# A nanobody against the ribonuclease P protein component from Verrucomicrobiota

Target, ribonuclease P protein component: MNAAPPKRLRLGRPSRLQQSRDFARVRQQGERLVLGCLIANWNKLPEGAAPKLGVVTSKKIGGAVQRNRARRLLRESFRLHQHEFVQPVEIILVARNSIAGKDFAGVEKDFLTALHRAKLLKN

Starting nanobody, the first parent sequence: QVQLQESGGGLVQAGGSLRLTCALSERISRSYDYGWFRQPPGKEREFVASLDEILDSTHYTDSVKGRFTISRDNAENTLYLQMNSLKTEDTAVYYCAARGDYSRGRGRGGYYWGQGTQVTVSS

Here is the predicted structure of the unmutated complex.
């Protein structure tokens, strides 16, 4: 039984959440999950909409190198799995301090665990 | 499970000030999201201000920027909303809100709400 078409044919980058109004909307009207090294805030979008991604880091993670690494790990996790979403989302991923101690496999595991718990991924 | 109790509302003339207080039943959590909402007469509850403990940042709806300030006192488990230069359109029931580590499928981001405090701004 097919729930929704697969997203594997979408290989491009998602649009970025850039306006403060869009960021506030996702935080206010969307859903939230804190799990492992990340926080996810998201809103579901209608079928056919392009997904949107925002990635945020706390200065508590460390200097610019550590924060840039954290952003790359979260963006890469999203990029590799964006075709696995059951429907499009606008989503903010926030790196928590514990991301500094994880390699990509650890970050990816937390990402997938969070999104599976949120019922955002095909299973 | 967190309980919230607002106080400090009342009647004030336009141009005046009020300070709203929100007592929390639990210590302020670094993983929780905290905010203030309001419900004007005959309108839906709307976002006013939020405080992100992880990012150490505040966010405000456009109509209150520069006039309202959200803050906290962790030792007293208390959130505040300082409201200056009040206008008649600020008349509303004001709600303190908290959102925990997980919220799913709930409107307005899955907040826990206080009972509200009435603010009335007369001309």
């Amino acid at each position: 039984m097919n729930a929704a078409p697969p997203k594997r044919l979408r290989l491009g980058r998602p649009s970025r959440l850039q306006q403060s109004r869009d960021f506030a909307r996702v935080r206010q009207q969307g859903e939230r999950l804190v799990l492992g090294c990340l926080i996810a805030n998201w809103n579901k979008l209608p079928e056919g909409a392009a997904p949107k991604l925002g990635v945020v880091t706390s200065k508590k993670i460390g200097g610019a190198v550590q924060r840039n690494r954290a952003r790359r790990l979260l963006r890469e996790s999203f990029r590799l799995h964006q075709h696995e979403f059951v429907q499009p989302v606008e989503i903010i991923l926030v790196a928590r301090n514990s991301i500094a101690g994880k390699d990509f496999a650890g970050v990816e595991k937390d990402f997938l665990t969070a999104l599976h718990r949120a019922k955002l991924l095909k299973n | 499970q967190v309980q919230l109790q607002e106080s400090g509302g009342g009647l004030v003339q336009a141009g005046g000030s009020l300070r709203l207080t929100c007592a929390l039943s639990e210590r302020i959590s670094r993983s929780y999201d905290y905010g203030w909402f309001r419900q004007p007469p005959g309108k839906e509850r709307e976002f006013v201000a939020s405080l992100d403990e992880i990012l150490d940042s505040t966010h405000y709806t456009d109509s209150v920027k520069g006039r309202f300030t959200i803050s906290r006192d962790n030792a007293e488990n208390t959130l505040y909303l300082q409201m200056n230069s009040l206008k008649t359109e600020d008349t509303a029931v004001y709600y303190c809100a908290a959102r925990g580590d997980y919220s799913r499928g709930r409107g307005r981001g899955g907040y826990y709400w206080g009972q509200g405090t009435q603010v009335t701004v007369s001309s």

All structures and binding effects described here were calculated, not measured in the laboratory; residues are numbered sequentially along each chain as shown.

## CDR2 residue 54 beside target Ile39

Trial 1 introduced I54L in CDR2 of the binder. In the parent sequence, Ile54 lay against Ile39 on a target strand, and its backbone hydrogen-bonded to Ser58 in a target loop. The mutation was predicted to weaken binding, so Ile54 was kept. No reliable placement was obtained for the leucine variant, so its contacts cannot explain the result. Leucine is as large and greasy as isoleucine but branches differently, which suggests that side-chain shape mattered here.

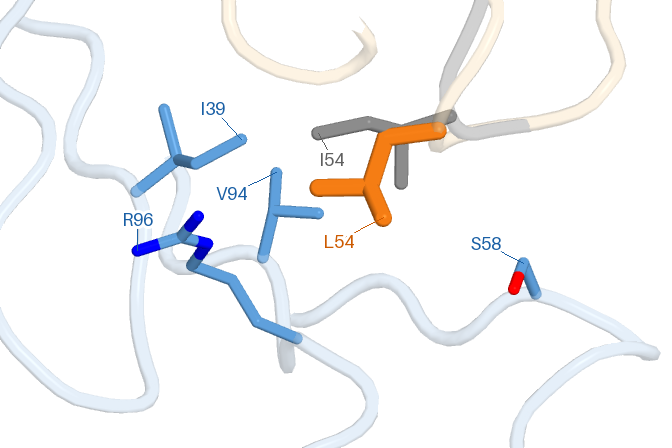
Close-up of I54L, with the old side chain in gray, the new one in orange and target residues Ile39, Ser58, Val94 and Arg96 in blue. Only one of the repeated predictions is pictured each time, with dashes for its possible hydrogen bonds; the text follows the consensus of the predictions, so the two can differ.

Trial 2 made I54A at the same position, again replacing the isoleucine that touched target Ile39 and Ser58. This mutation was favored by the calculation, and the parent sequence now carried Ala54. The alanine rested on target Val34 and Ile39. Nearby, the binder's Asp52 formed a salt bridge with target Arg32 and its His59 hydrogen-bonded to target Arg27, while a backbone hydrogen bond from the binder's Arg99 to target Arg32 was lost. A likely reason is that a smaller nonpolar side chain let the neighboring residues settle closer to the target's arginines.

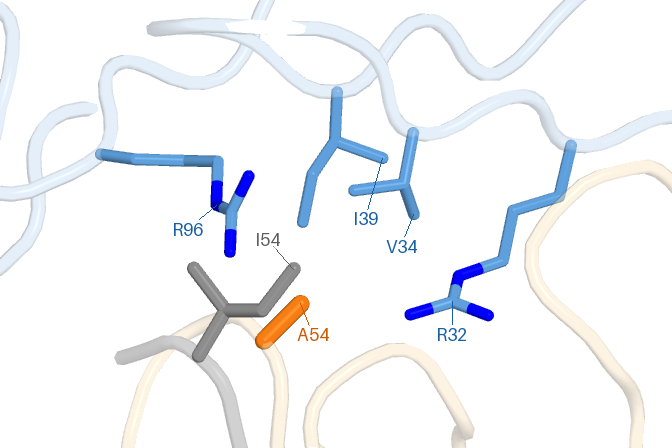
Close-up of I54A, with the old binder laid onto the new pose and target residues Arg32, Val34, Ile39 and Arg96 drawn.

## CDR1 and CDR3 beside target Arg32

Trial 3 combined R30N and D33N, both in CDR1. Arg30 had no steady contact with the target, whereas Asp33 lay against target Arg32. The pair was predicted to be harmful and was not carried forward. Asn30 gained a backbone hydrogen bond to target Arg32, but Asn33 only grazed target Arg27 and Arg32. The whole pose shifted, and the binder's Asp52 and His59 lost their polar contacts with target Arg32 and Arg27. Losing the negative charge of Asp33 near two arginines may have contributed, although the trial could not separate the two mutations.

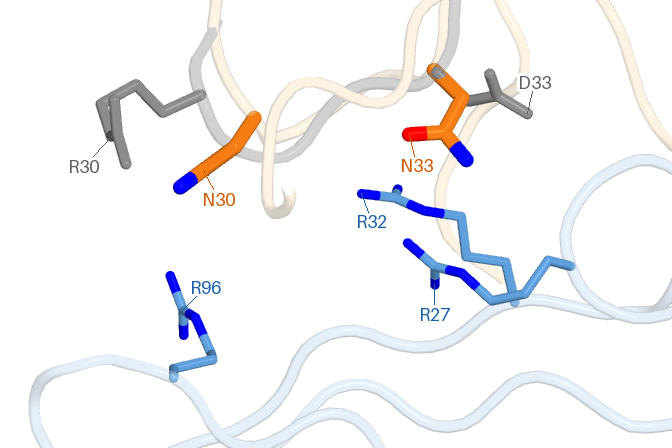
Close-up of R30N and D33N, with the old binder laid onto the new pose and target residues Arg27, Arg32 and Arg96 drawn.

Trial 4 tested S103Q in CDR3. Ser103 touched and hydrogen-bonded to target Glu31, and it also paired with target Arg32 through backbone and side-chain hydrogen bonds. The calculation strongly disfavored the change, and Ser103 stayed. The glutamine variant gave no dependable pose. Glutamine is also polar but considerably longer, so crowding at this closely bonded site is a plausible cause.

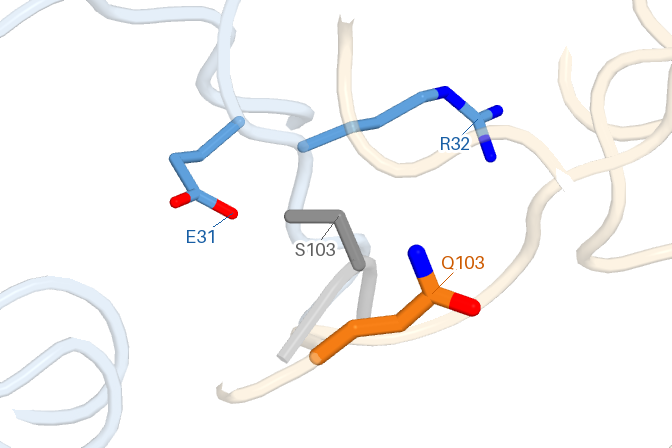
Close-up of S103Q, with target residues Glu31 and Arg32 drawn.

## The tip of CDR2 and its neighboring loops

Trial 5 paired L55T in CDR2 with Y102M in CDR3. Leu55 rested on target Ile39 and Val94, and Tyr102 on target Leu33 and Arg117. Together the mutations were predicted to be strongly harmful, and the parent sequence was unchanged. With no trustworthy pose, their new contacts are unknown. Threonine is more polar than leucine and methionine lacks tyrosine's aromatic ring; either change could have cost contact, but neither can be blamed alone.

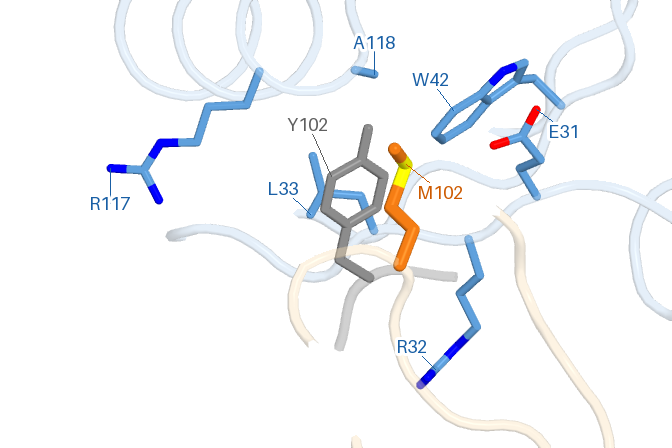
Close-up of Y102M, with target residues Glu31, Arg32, Leu33, Trp42, Arg117 and Ala118 drawn.

Trial 6 joined S31Q in CDR1 to L55W in CDR2. The backbone of Ser31 hydrogen-bonded to target Arg32, while Leu55 again covered target Ile39 and Val94. This pair, too, was predicted to weaken binding greatly, and it was dropped. The model could not place the variant with confidence. Both new side chains are larger than the old ones, so excess bulk is a reasonable suspicion, shared between the two positions.

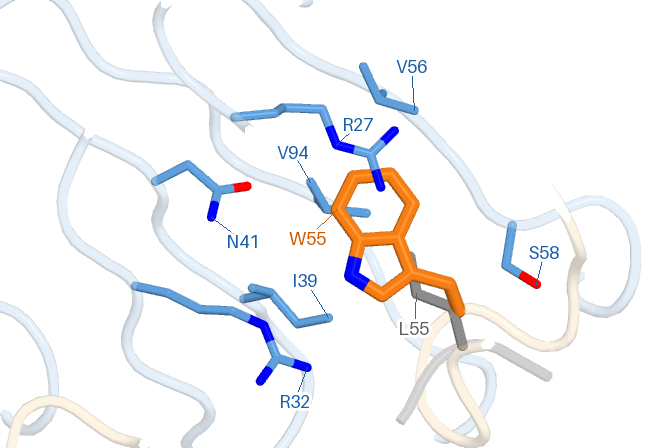
Close-up of L55W laid onto the parent's pose, with target residues Arg27, Arg32, Ile39, Asn41, Val56, Ser58 and Val94 drawn.

Trial 7 brought together D33N in CDR1 and L55V in CDR2. Asp33 lay against target Arg32, and Leu55 against target Ile39 and Val94. Binding was predicted to be much weaker, so both original residues remained. Again the complex could not be modelled reliably. Asparagine removes a negative charge beside an arginine, and valine is shorter than leucine; the result does not show which of these mattered.

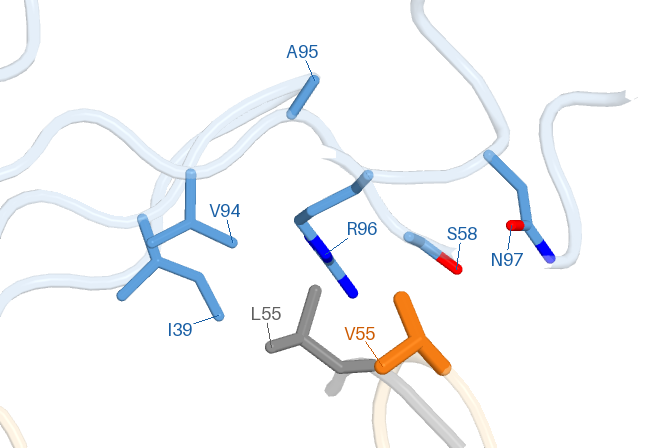
Close-up of L55V laid onto the parent's pose, with target residues Ile39, Ser58, Val94, Ala95, Arg96 and Asn97 drawn.

## CDR3 and CDR1 along target residues 27 to 32

Trial 8 placed R99W in CDR3. The side chain of Arg99 hydrogen-bonded to the backbone of target Arg27 and lay against target Arg32, despite the like charge there. The mutation was strongly disfavored by the calculation, and Arg99 was retained. No convincing pose emerged for the tryptophan. It is bulky and uncharged, so it probably could not stand in for arginine's long, polar side chain.

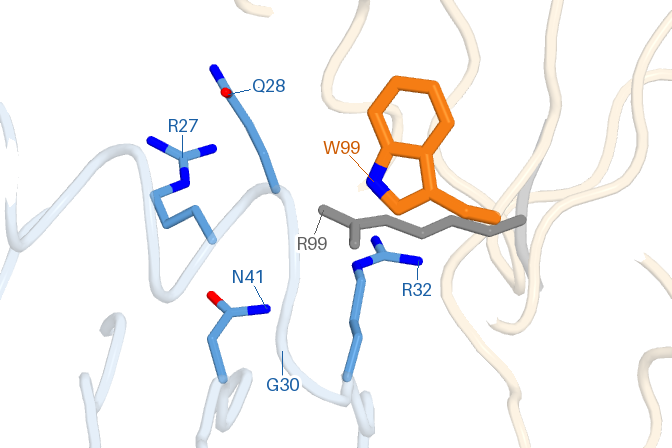
Close-up of R99W laid onto the parent's pose, with target residues Arg27, Gln28, Gly30, Arg32 and Asn41 drawn.

Trial 9 changed CDR1 by S31Y. Ser31 met the target through its backbone, which hydrogen-bonded to target Arg32. Tyrosine was predicted to be severely harmful here, leaving the parent sequence as it was. Its placement was too uncertain to read any contacts. The large aromatic ring may have been too big for a spot where the backbone sits close to the target.

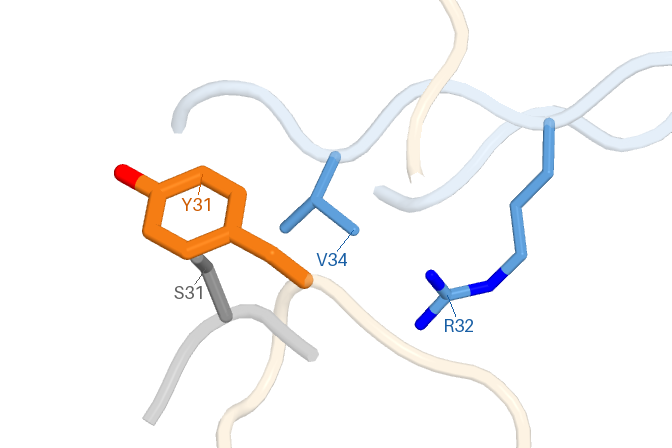
Close-up of S31Y, with target residues Arg32 and Val34 drawn.

Trial 10 returned to CDR3 with R99S, replacing the arginine that reached the backbone of target Arg27 and lay along target Arg32. A large loss of binding was predicted, and the mutation was rejected. The serine variant yielded no reliable pose. Serine is polar but short and uncharged, so it likely could not span the same distance.

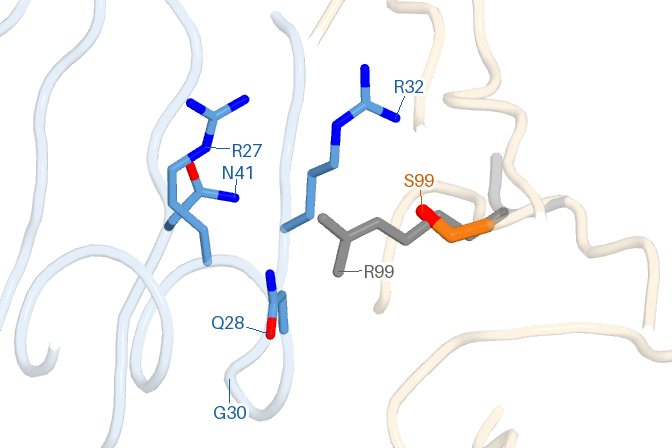
Close-up of R99S laid onto the parent's pose, with target residues Arg27, Gln28, Gly30, Arg32 and Asn41 drawn.

Trial 11 put S103R into CDR3, at the serine bonded to target Glu31 and Arg32. The calculation disfavored it by a wide margin, and Ser103 again stayed. No pose could be trusted. Arginine might have paired with target Glu31, but it is much larger than serine and brings positive charge close to target Arg32, which may have outweighed any such gain.

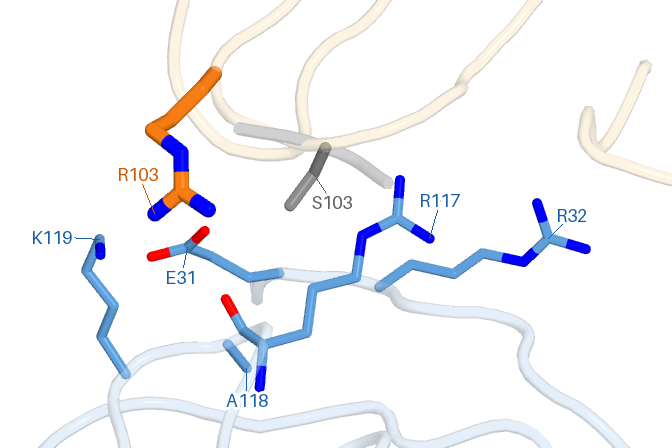
Close-up of S103R laid onto the parent's pose, with target residues Glu31, Arg32, Arg117, Ala118 and Lys119 drawn.

Trial 12 tried R99K, again at the arginine touching target Arg27 and Arg32. It was predicted to be harmful, though less severely than tryptophan or serine at this position, and was not kept. Lys99 hydrogen-bonded to the backbones of target Arg27, Gln28 and Gly30, more partners than arginine had. However, backbone hydrogen bonds were lost between the binder's Gly100 and target Arg32, and between the binder's Asp101 and target Val34. Keeping the positive charge may have softened the penalty, while the disturbed backbone pairing may account for what remained.

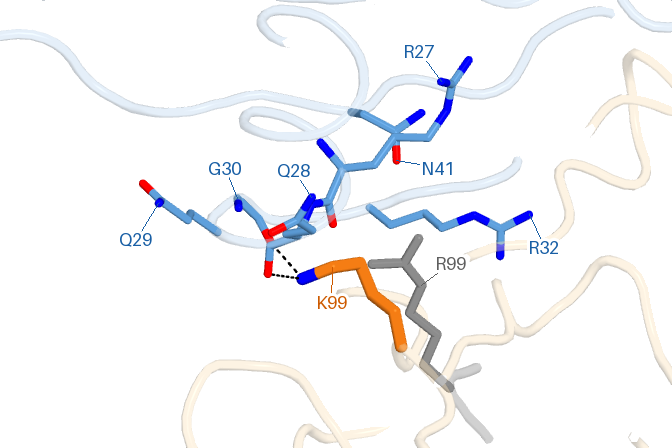
Close-up of R99K, with target residues Arg27, Gln28, Gln29, Gly30, Arg32 and Asn41 drawn.

## CDR2 at target Val94 and CDR3 at target Gln28

Trial 13 combined L55I in CDR2 with R108Q in CDR3. Leu55 covered target Ile39 and Val94, whereas Arg108 made only slight contact with target Gln28 and Gln29. The pair was predicted to be helpful, and both mutations entered the parent sequence. Ile55 now lay against target Val94 and Arg96, Gln108 still made only slight contact, and the binder's His59 moved off target Arg27. Removing a positive charge near an arginine-rich surface may have helped, but the credit cannot be divided between the two.

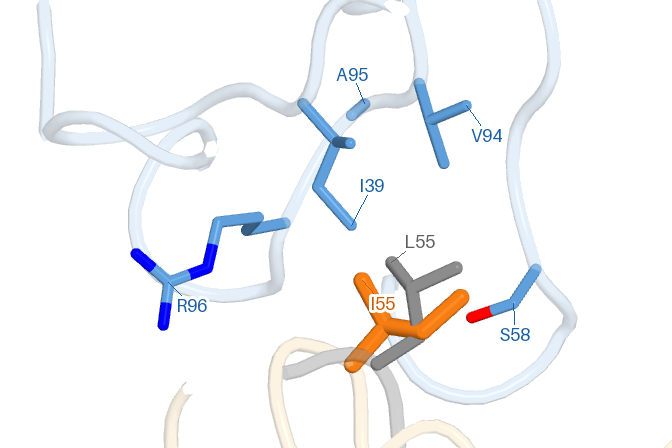
Close-up of L55I, with target residues Ile39, Ser58, Val94, Ala95 and Arg96 drawn.

Trial 14 tested Y111R in CDR3, where Tyr111 had only a glancing contact with target Gln28. The mutation was predicted to weaken binding severely, and Tyr111 was kept. Yet Arg111 gained hydrogen bonds to target Gln28 and to the backbone of target Arg27. Elsewhere, the binder's Ala54 lost its contacts with target Val34, Ile39 and Arg96. An added positive charge beside target Arg27 probably worked against the local gains.

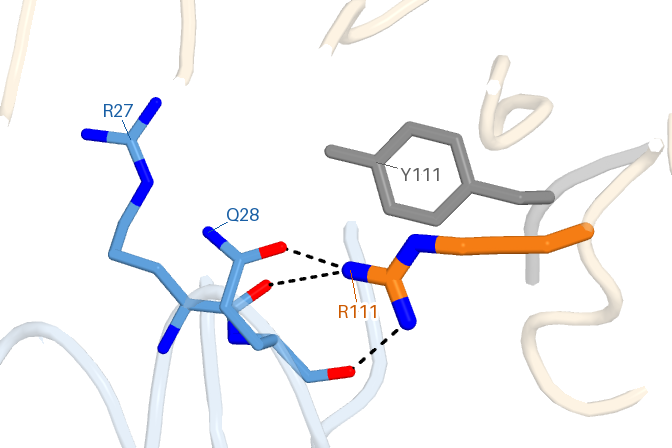
Close-up of Y111R, with target residues Arg27 and Gln28 drawn.

## CDR1 and CDR2 around target Val34 and Arg96, with CDR3 at Gln28

Trial 15 made S31N in CDR1, where the backbone of Ser31 hydrogen-bonded to target Arg32. The change was predicted to strengthen binding, and Asn31 joined the parent sequence. The backbone bond persisted, while the asparagine also touched target Val34 and hydrogen-bonded to target Arg96. A modestly longer polar side chain apparently added contacts without the bulk of tyrosine.

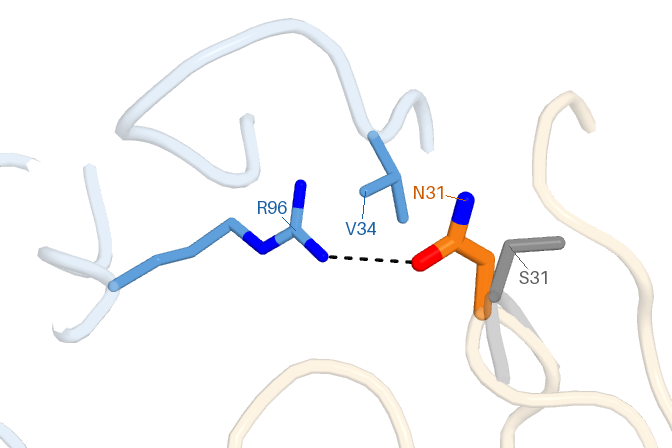
Close-up of S31N, with target residues Val34 and Arg96 drawn.

Trial 16 introduced A54L in CDR2. Ala54 lay against target Val34 and Ile39, and its backbone hydrogen-bonded to target Arg96. Leucine was strongly disfavored by the calculation, and alanine remained. Leu54 still touched target Val34, Ile39 and Arg96, but the backbone bond disappeared, as did the contacts of the binder's Asn31 with target Val34 and Arg96. The larger side chain probably displaced its neighbor.

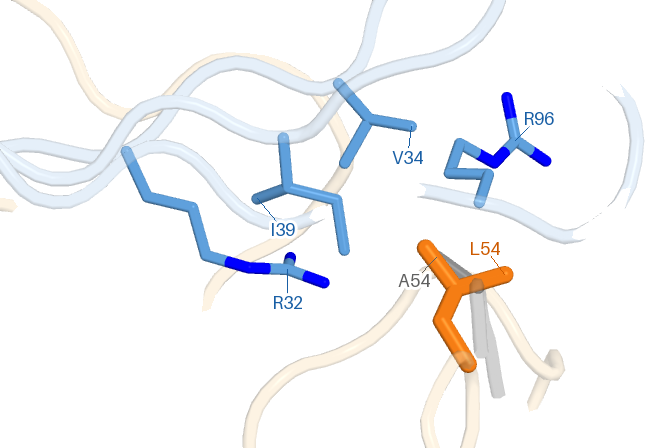
Close-up of A54L, with target residues Arg32, Val34, Ile39 and Arg96 drawn.

Trial 17 paired D33E in CDR1 with Y111R in CDR3. Asp33 lay against target Arg32, and Tyr111 grazed target Gln28. The combination was predicted to be very harmful and was discarded. Glu33 formed a salt bridge with target Arg27, and Arg111 hydrogen-bonded to target Gln28, but the binder's Asn31 lost its contacts with target Val34 and Arg96. Y111R had been harmful alone in an earlier parent sequence, so its added positive charge may explain much of this; the effect of D33E remains unclear.

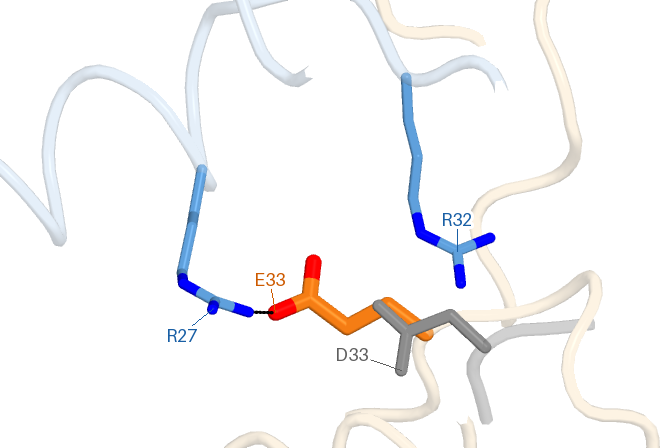
Close-up of D33E, with target residues Arg27 and Arg32 drawn.

Trial 18 combined A54L in CDR2 with Y111R in CDR3, replacing the alanine at target Val34, Ile39 and Arg96 and the tyrosine near target Gln28. Binding was predicted to be far weaker, and neither mutation was adopted. Leu54 and Arg111 both made contacts of their own, yet the binder's Asn31 again lost target Val34 and Arg96, and its Asp56 lost a salt bridge with target Lys60. Added bulk and added positive charge, each predicted to be harmful alone, probably both contributed.

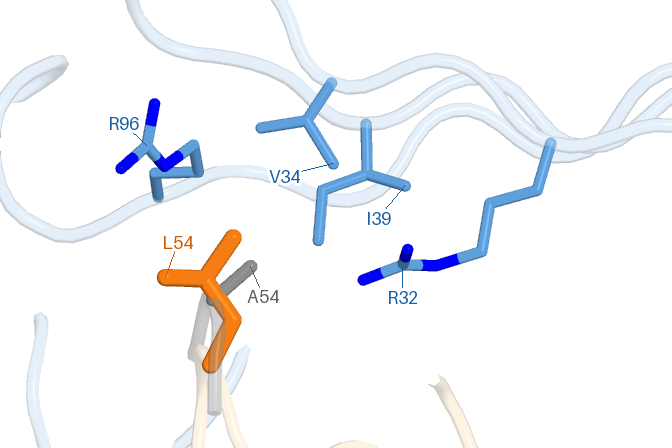
Close-up of A54L, with target residues Arg32, Val34, Ile39 and Arg96 drawn.

## The best design and what this target wants

The best design was the parent sequence set in Trial 15, carrying S31N, I54A, L55I and R108Q. It was predicted to bind far better than the starting nanobody.

Best design: QVQLQESGGGLVQAGGSLRLTCALSERISRNYDYGWFRQPPGKEREFVASLDEAIDSTHYTDSVKGRFTISRDNAENTLYLQMNSLKTEDTAVYYCAARGDYSRGRGQGGYYWGQGTQVTVSS

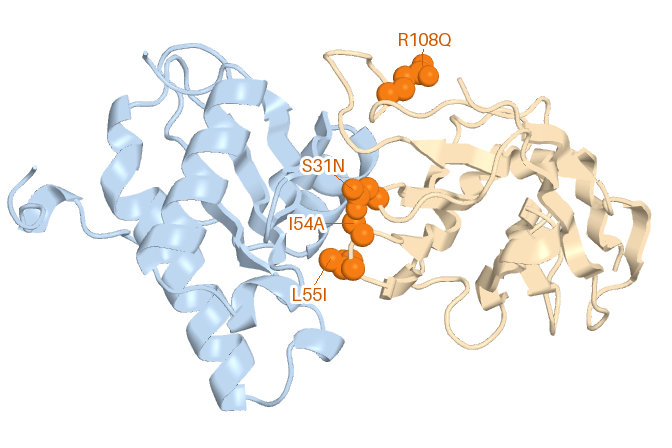
The whole complex of the best design, with the target in pale blue, the binder in pale orange and the side chains that differ from the start as orange spheres.

The predictions favor a binder whose CDR3 runs along target residues 29 to 34, with Gly100, Asp101, Ser103, Gly105 and Gly109 all forming backbone hydrogen bonds there. Position 103 favors the small, polar serine; the longer glutamine and arginine were both strongly disfavored. Position 99 favors arginine: lysine was the mildest loss, and tryptophan and serine were much worse.

Position 54 favors a small nonpolar residue, with alanine ahead of isoleucine and leucine disfavored in both parent sequences that tested it. Position 31 favors the compact, polar asparagine; tyrosine was harmful, and glutamine failed only alongside another mutation. At position 55, isoleucine is the favored choice, though it was tested only with R108Q, and the failures of threonine, tryptophan and valine also came in pairs.

Negative charge suits this arginine-rich surface, as Asp52 and Asp56 illustrate with their modelled salt bridges to target Arg32 and Lys60. Keeping Asp33 is sensible but less certain, since it was never changed alone; the same holds for Tyr102. Extra positive charge at position 111 is best avoided. New contacts alone are a poor guide: several disfavored variants gained hydrogen bonds while neighboring residues lost theirs.